# Fitting a minibinder to a biotin/lipoyl-containing protein

The surface this binder covers is a patch of short strands and loops, where greasy side chains sit among charged ones. It belongs to a biotin/lipoyl-containing protein from Phytoplasma, and the sequence used may be just one domain.

Target: MVELRFTDIGEGVNEGEITRIFYTEGKEVNEGVDLIEVETDKATVPISSPITGKIIKIFVKEGDKVEVGDLLLTIE

Starting binder: SLEMTPEDEASFEEFLRAVESRDPELYEEARREGWIDNKDGAKNYFRQFLRQGVSVDLALRALRVYLRQYRRYRAARRAAARAQ

In silico complex, binder last:
């Protein structure tokens, strides 16, 4: 089981807002597919799956504010 | 948001050696994109995965996803700046 957390991509971005969640719990996803869209003060970017697997739990909702380190979802 | 410990730094260096050895093209891509020198973003991503005890194989594939994501972010950032 892999925890996917919001991470600083090296541009000094420490927070963002969840604008879209593309899948639901129980869905199979391939590595590299977009799972969540996050709006930051610099740009809006998707966060992609690091693995091929099933989405087990989603911990955030559209509109949620997130900070670096926050748990977004788990994939197994 | 957390500092890397000396143990994290050693693990990161070991991971980089594994990437260079097992997938030199991926390593060179990471160098060109500044991931190796971009200590805050890359190290936070590394800490997230390697502290979970994932295999080196999984970590290598996840690095490829991270670099694609990083390139997309930089492109979006540049487009937003040009629109200003």
């Amino acid at each position: 089981m892999v925890e996917l957390r919001f991470t600083d991509i090296g541009e000094g971005v420490n927070e963002g807002e969840i604008t879209r969640i593309f899948y639901t719990e129980g869905k199979e996803v391939n590595e590299g597919v977009d799972l969540i869209e996050v709006e930051t003060d610099k740009a809006t970017v998707p966060i992609s799956s690091p693995i091929t697997g099933k989405i087990i739990k989603i911990f955030v909702k559209e509109g949620d504010k997130v900070e670096v380190g926050d748990l977004l979802l788990t994939i197994e | 948001s957390l500092e890397m410990t000396p143990e994290d730094e050693a693990s990161f260096e070991e991971f980089l050696r594994a990437v260079e050895s097992r997938d030199p093209e991926l390593y060179e891509e990471a160098r060109r994109e500044g991931w190796i020198d971009n200590k805050d973003g890359a190290k936070n991503y590394f800490r997230q995965f390697l502290r979970q005890g994932v295999s080196v194989d999984l970590a290598l594939r996840a690095l490829r996803v991270y670099l694609r994501q990083y390139r997309r972010y930089r492109a979006a950032r540049r487009a937003a700046a040009r629109a200003q």

The 84-residue binder meets the target mainly through its third and fourth helices. Each step makes one or two substitutions in the best design so far and is compared with it. All structures and binding effects here come from prediction, not laboratory measurement.

## 1. What do Gln69 to Ser and Tyr73 to Trp do?

Result: The design ranks worse. Both positions are on helix 4. Gln69 lies against target Ile47 and hydrogen-bonds to the backbone of Ser48; serine keeps a bond to Ser48 but loses Ile47. Tryptophan retains the target's Ile9, Glu11 and Val45 while giving up Val13 and Ala43. Either loss could matter.

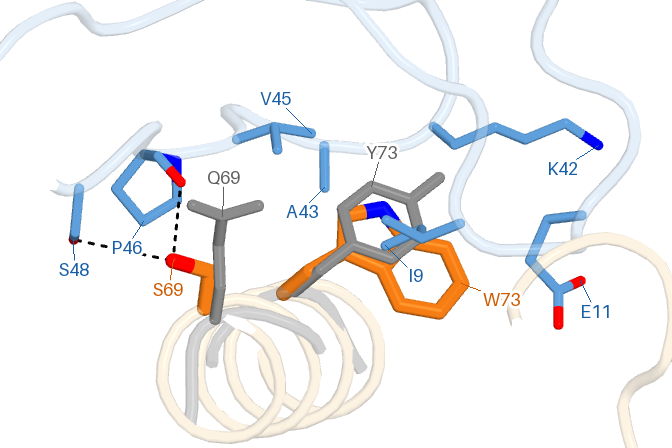
Gln69 to Ser and Tyr73 to Trp near target Ile9, Glu11, Val45 and Ser48, with old side chains gray, new ones orange and target residues blue. Here and below, any dashes link polar atoms that lie close in one sampled model; some don't hold up in repeat predictions, and the text doesn't count them.

## 2. How do Asn44 to His and Gln69 to His fare?

Result: Predicted affinity decreases sharply, and the binder can no longer be placed reliably. Asn44, on helix 3, has no lasting contact to lose. A rigid ring may fit poorly where Gln69 meets target Ile47 and Ser48, but the two effects cannot be separated.

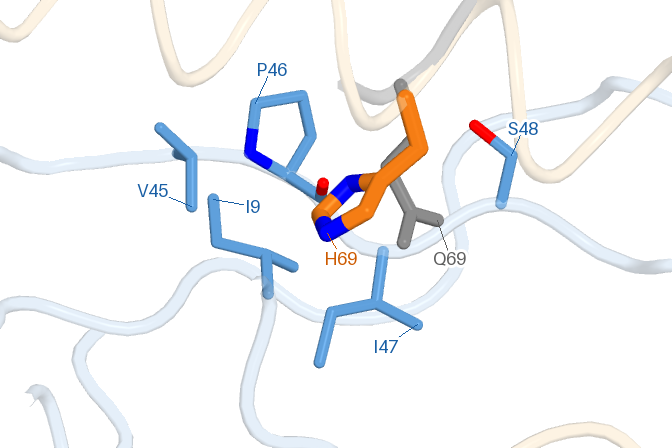
Gln69 to His beside target Pro46, Ile47 and Ser48.

## 3. What happens with Phe49 to Val and Ala76 to Lys?

Result: This is expected to be a weaker binder, with an uncertain placement. Phe49, on helix 3, covers target Val2 and Pro50, which valine may be too short to do. Ala76, on helix 4, just grazes target Ala43 and Thr44, where lysine might crowd the interface.

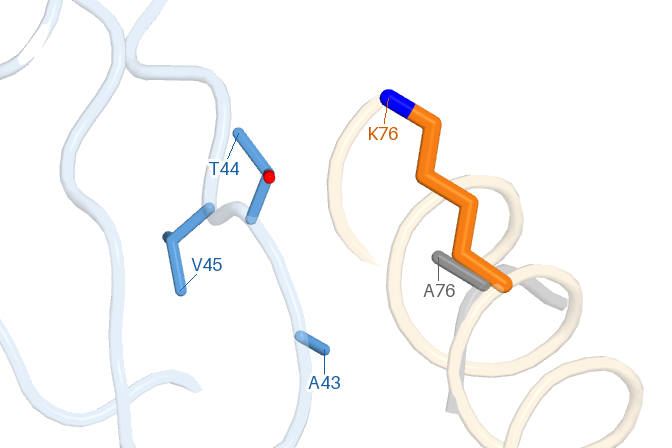
Ala76 to Lys next to target Ala43, Thr44 and Val45.

## 4. Does Gln48 to Met make a difference?

Result: Predicted affinity is about the same. This helix 3 glutamine hydrogen-bonds to the backbone of target Arg5, while methionine only brushes Glu3, Leu4 and Arg5. The bond appears dispensable, or is offset by new contacts from the binder's Ala62 and Val65.

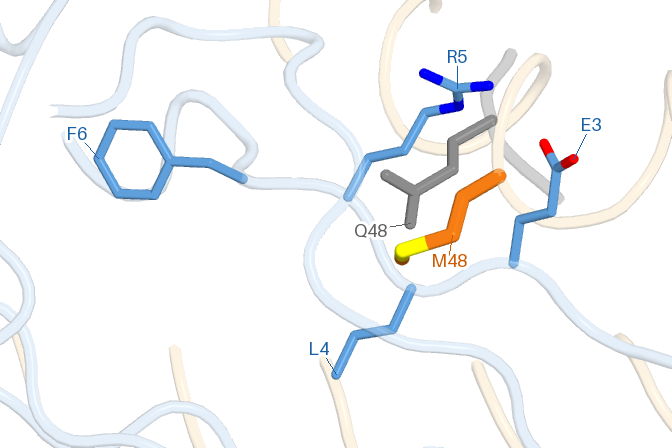
Gln48 to Met along target Glu3, Leu4, Arg5 and Phe6.

## 5. What comes of Tyr66 to Phe and Ala81 to Arg?

Result: The design ranks better, and both substitutions are carried forward. On helix 4, Tyr66 only skims target Thr7 and Ile9, whereas phenylalanine settles against Pro50, as does the binder's Ala62. Dropping the hydroxyl plausibly suits this nonpolar spot. Arg81, at the helix's end, makes no regular contact here, though it may still contribute.

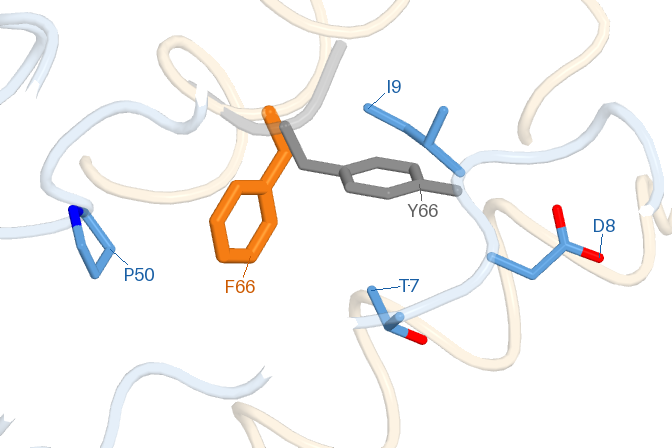
Tyr66 to Phe with target Thr7, Ile9 and Pro50.

## 6. Does Ala18 to Val matter?

Result: The ranking is essentially unchanged. Neither side chain reaches the target from helix 1. Contacts shift elsewhere, with the binder's Phe66 trading target Pro50 for Ile9, but to no net effect.

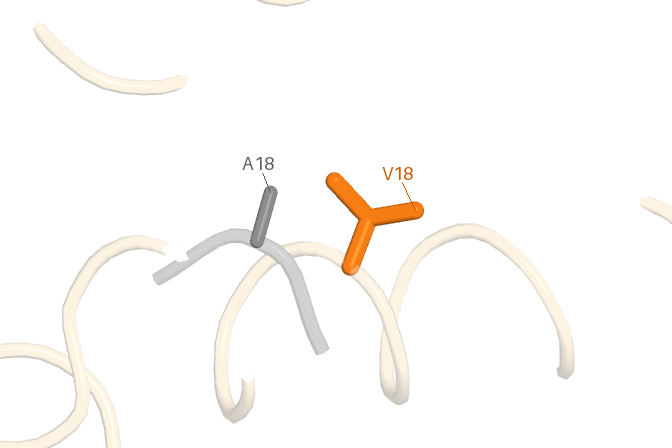
Ala18 to Val, with no target residue near enough to draw.

## 7. What is the effect of Phe49 to Trp?

Result: Predicted affinity decreases. Tryptophan touches the same target residues, Val2 and Pro50, but its helix 3 neighbours suffer: Tyr45 loses target Thr7 and Gln52 loses Val2. The larger ring may nudge the helix out of position.

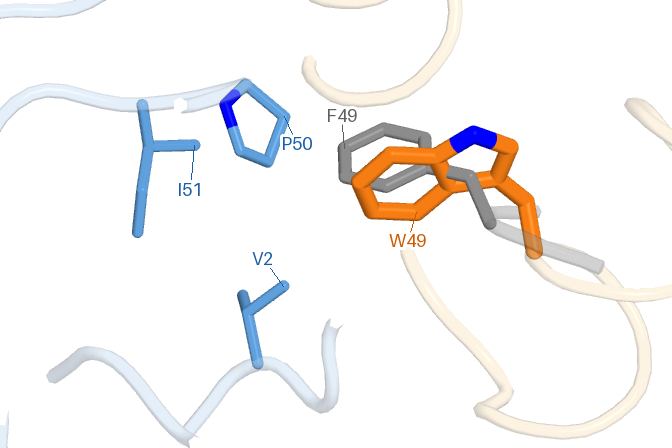
Phe49 to Trp against target Val2, Pro50 and Ile51.

## 8. How do Ser21 to Arg and Gln48 to Met work together?

Result: The pair ranks worse. Methionine rests on target Arg5, which Gln48 by now scarcely reaches, but the binder's Tyr45 loses Thr7. Position 21, on helix 1, stays off the interface. The neutral result for Met48 in step 4 casts suspicion on Arg21, although that was an earlier design and the contacts offer no clear explanation.

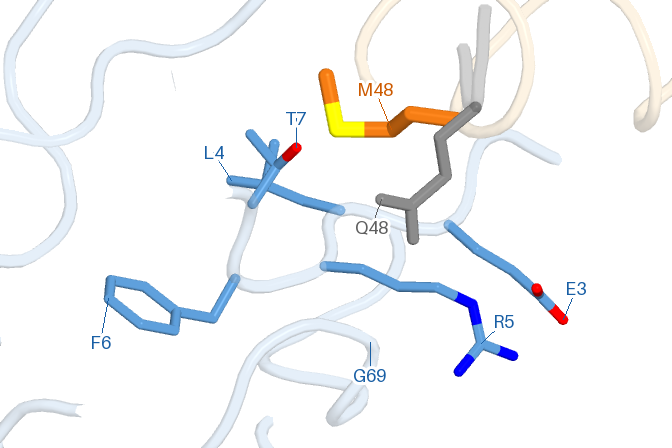
Gln48 to Met near target Glu3, Arg5 and Thr7.

## 9. What does Tyr45 to Leu change?

Result: Predicted affinity holds roughly steady, so Tyr45 stays. Leucine keeps this helix 3 position's contact with target Thr7 and adds Ile9. An aliphatic side chain seems to serve about as well as the ring.

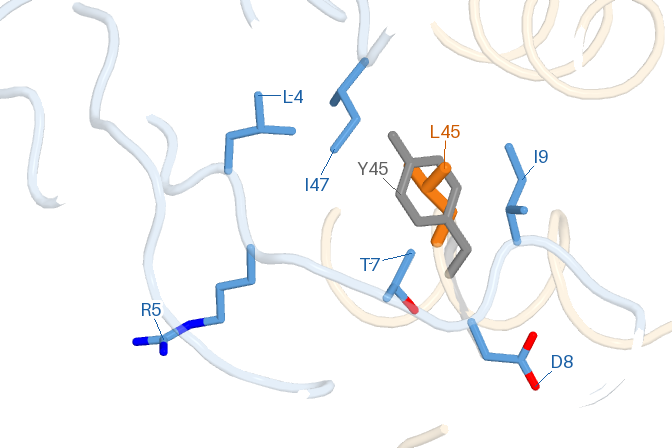
Tyr45 to Leu among target Leu4, Thr7, Ile9 and Ile47.

## 10. What follows from Gln48 to Met and Gln52 to Asn?

Result: This is expected to be a much weaker binder. Met48 again meets target Arg5. Gln52, on helix 3, lies against target Val2 and Glu3 and hydrogen-bonds to the Glu3 backbone; asparagine, one carbon shorter, loses all of this. Since Met48 alone was neutral earlier, the shortened reach is the likelier cause.

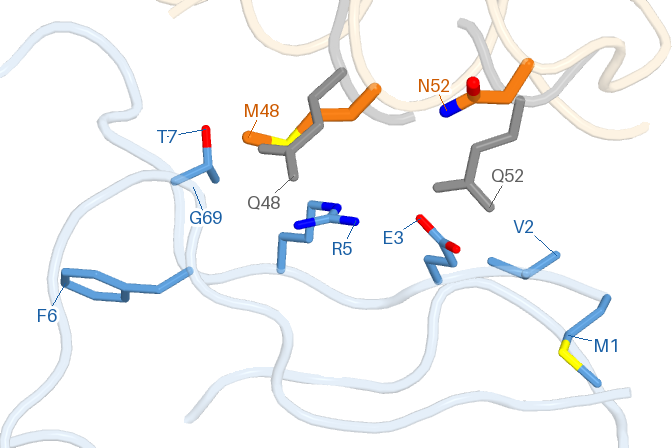
Gln48 to Met and Gln52 to Asn along target Val2, Glu3 and Arg5.

## 11. How does the binder take Leu2 to Thr and Val65 to Glu?

Result: It ranks far worse, with no dependable bound arrangement. Leu2, in the N-terminal loop, only brushes target Val68 and Gly69. Val65, on helix 4, nestles against target Glu31, Gly32 and Pro50. Burying a negative charge there, beside another glutamate, is the probable problem, though it is not tested alone.

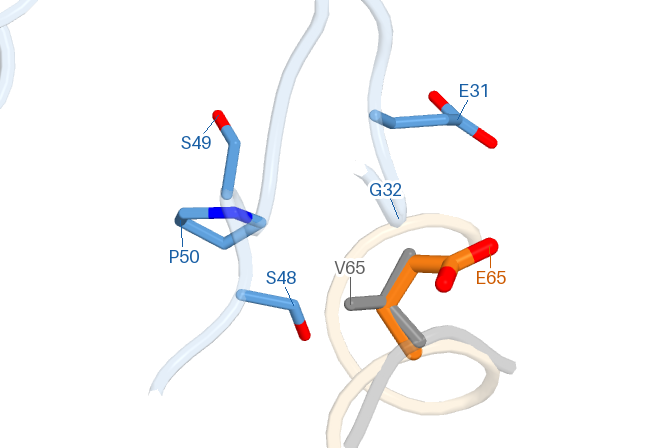
Val65 to Glu facing target Glu31, Gly32 and Pro50.

## 12. Where do Phe46 to Met and Gln69 to Met lead?

Result: Predicted affinity increases, and this becomes the best design so far. Met69 exchanges the hydrogen bond to target Ser48 for close contact with Ile47 and Ser48, a plausible fit for a flexible, nonpolar chain. Position 46 stays off the target, but its helix 3 neighbours Asn44 and Gln48 gain hydrogen bonds to the backbones of target Asp8 and Arg5. Either substitution could be responsible.

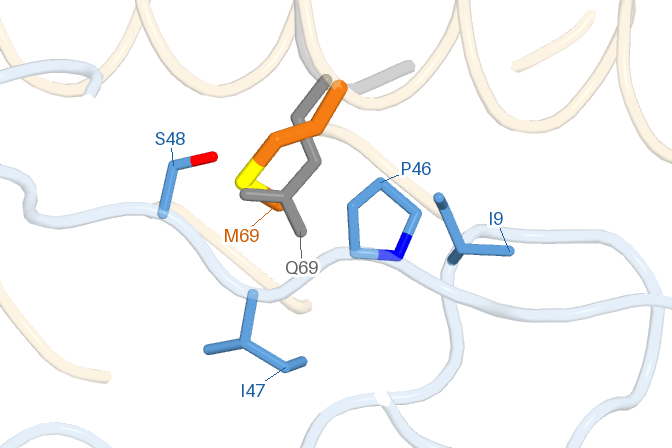
Gln69 to Met beside target Ile9, Ile47 and Ser48.

## 13. What about Ala18 to Val with Arg72 to Gly?

Result: The design is expected to bind more weakly. Arg72 forms a salt bridge with target Asp34 and leans on Pro46. Glycine does neither and may also loosen helix 4. Val18 again sits off the interface and was neutral in step 6, so the missing arginine probably explains the drop.

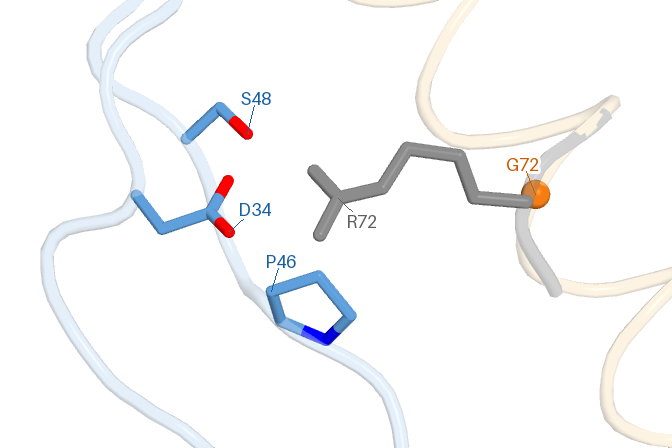
Arg72 to Gly near target Asp34, Pro46 and Ser48.

## 14. What does Gly41 to Tyr bring?

Result: Predicted affinity falls. Gly41, in the loop before helix 3, grazes target Asp8, Ile9 and Gly10. Tyrosine presses against all three and hydrogen-bonds to the backbone of Glu11, while the binder's Tyr73 loses Glu11. More contact is not always better: the ring may displace Tyr73, or the loop may need glycine's flexibility.

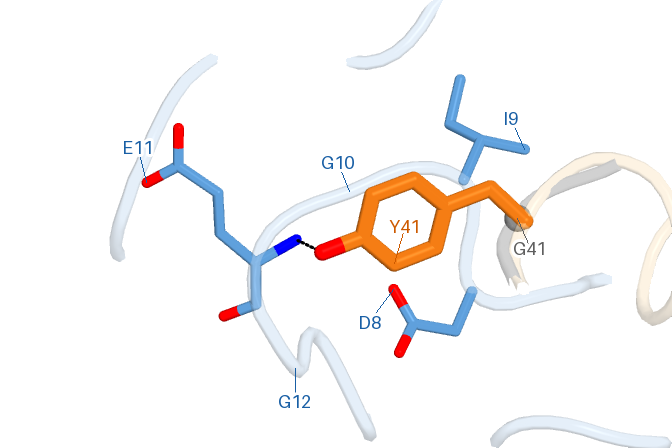
Gly41 to Tyr against the target loop from Asp8 to Gly12.

## 15. How do Phe15 to Val and Leu58 to Glu compare?

Result: They rank worse. Leu58, on helix 4, meets target Ile51, and charged glutamate abandons that hydrophobic contact. Position 15, on helix 1, does not engage the target, though shrinking it could disturb the binder's own core.

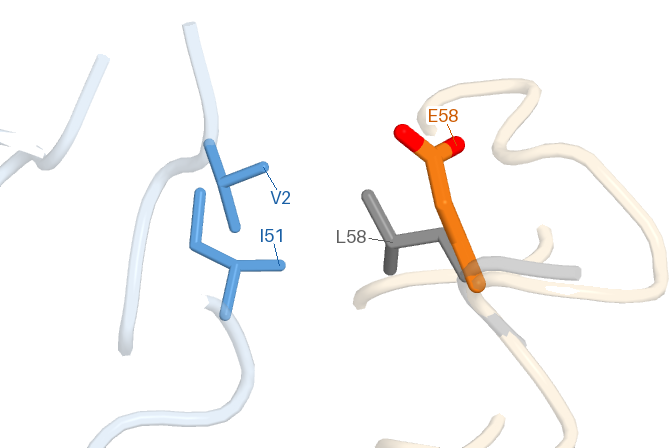
Leu58 to Glu near target Val2 and Ile51.

## 16. Does Ser11 to Arg have an effect?

Result: This is expected to be a stronger binder, and the substitution is kept. Neither side chain engages the target from helix 1, so direct contact cannot explain it. The effect may be indirect: the binder's Asn44 and Tyr45 gain contact with target Thr7, including a hydrogen bond from Tyr45 to its backbone, while Phe49 loses target Leu4 and Phe66 loses Ile9.

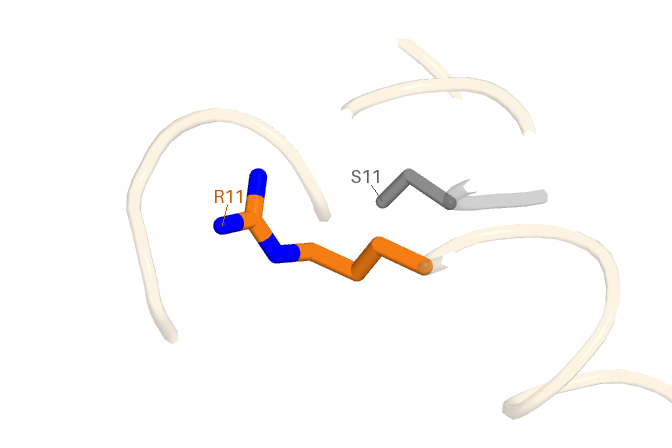
Ser11 to Arg, with no target residue within drawing range.

## 17. What happens with Phe66 to Tyr?

Result: The design ranks worse. Tyrosine leaves target Pro50 to touch Ile9 and hydrogen-bond to its backbone, and the binder's Asn44 and Tyr45 lose Thr7. The hydroxyl seems to draw the ring into a less useful position. This single reversal supports a real role for Phe66 in step 5.

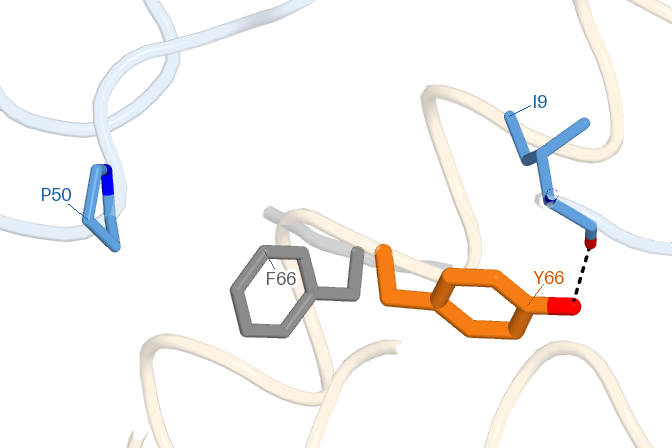
Phe66 to Tyr with target Ile9 and Pro50.

## The final design

The overall best comes from step 16. It carries Ser11 to Arg, Phe46 to Met, Tyr66 to Phe, Gln69 to Met and Ala81 to Arg, and ranks far better than the start, with a confidently predicted interface.

Final binder: SLEMTPEDEARFEEFLRAVESRDPELYEEARREGWIDNKDGAKNYMRQFLRQGVSVDLALRALRVFLRMYRRYRAARRAARRAQ

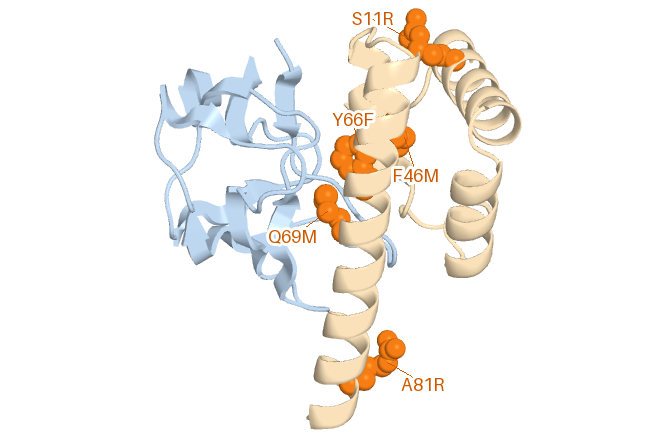
The final complex, with the target pale blue, the binder pale orange and side chains that differ from the start as orange spheres.

## What this target wants

The predictions favor a nonpolar centre around target Pro50, covered by the binder's Phe49, Ala62, Val65 and Phe66, with Leu58 against nearby Ile51. Phenylalanine is preferred to tryptophan at 49 and to tyrosine at 66. Flexible Met69 lies over target Ile9, Ile47 and Ser48, while position 45 accepts tyrosine or leucine by target Thr7 and Ile9. Tyr73 spans the target's Ile9 to Glu11 loop and Val45.

At the rim, the models favor long polar side chains. The binder's Gln52 reaches the backbone of target Glu3, and Arg72 pairs with Asp34. In the final model, the binder's Arg61 also pairs with target Glu31, and Arg77 and Arg81 with Glu11, though none of these three is tested alone. Away from the interface, arginine at binder position 11 is predicted to help.

The predictions argue against bulk at binder position 41. With less certainty, because these substitutions come in pairs, they also discourage negative charge at 58 or 65, shorter side chains at 49, 52 or 72, and serine or histidine at 69.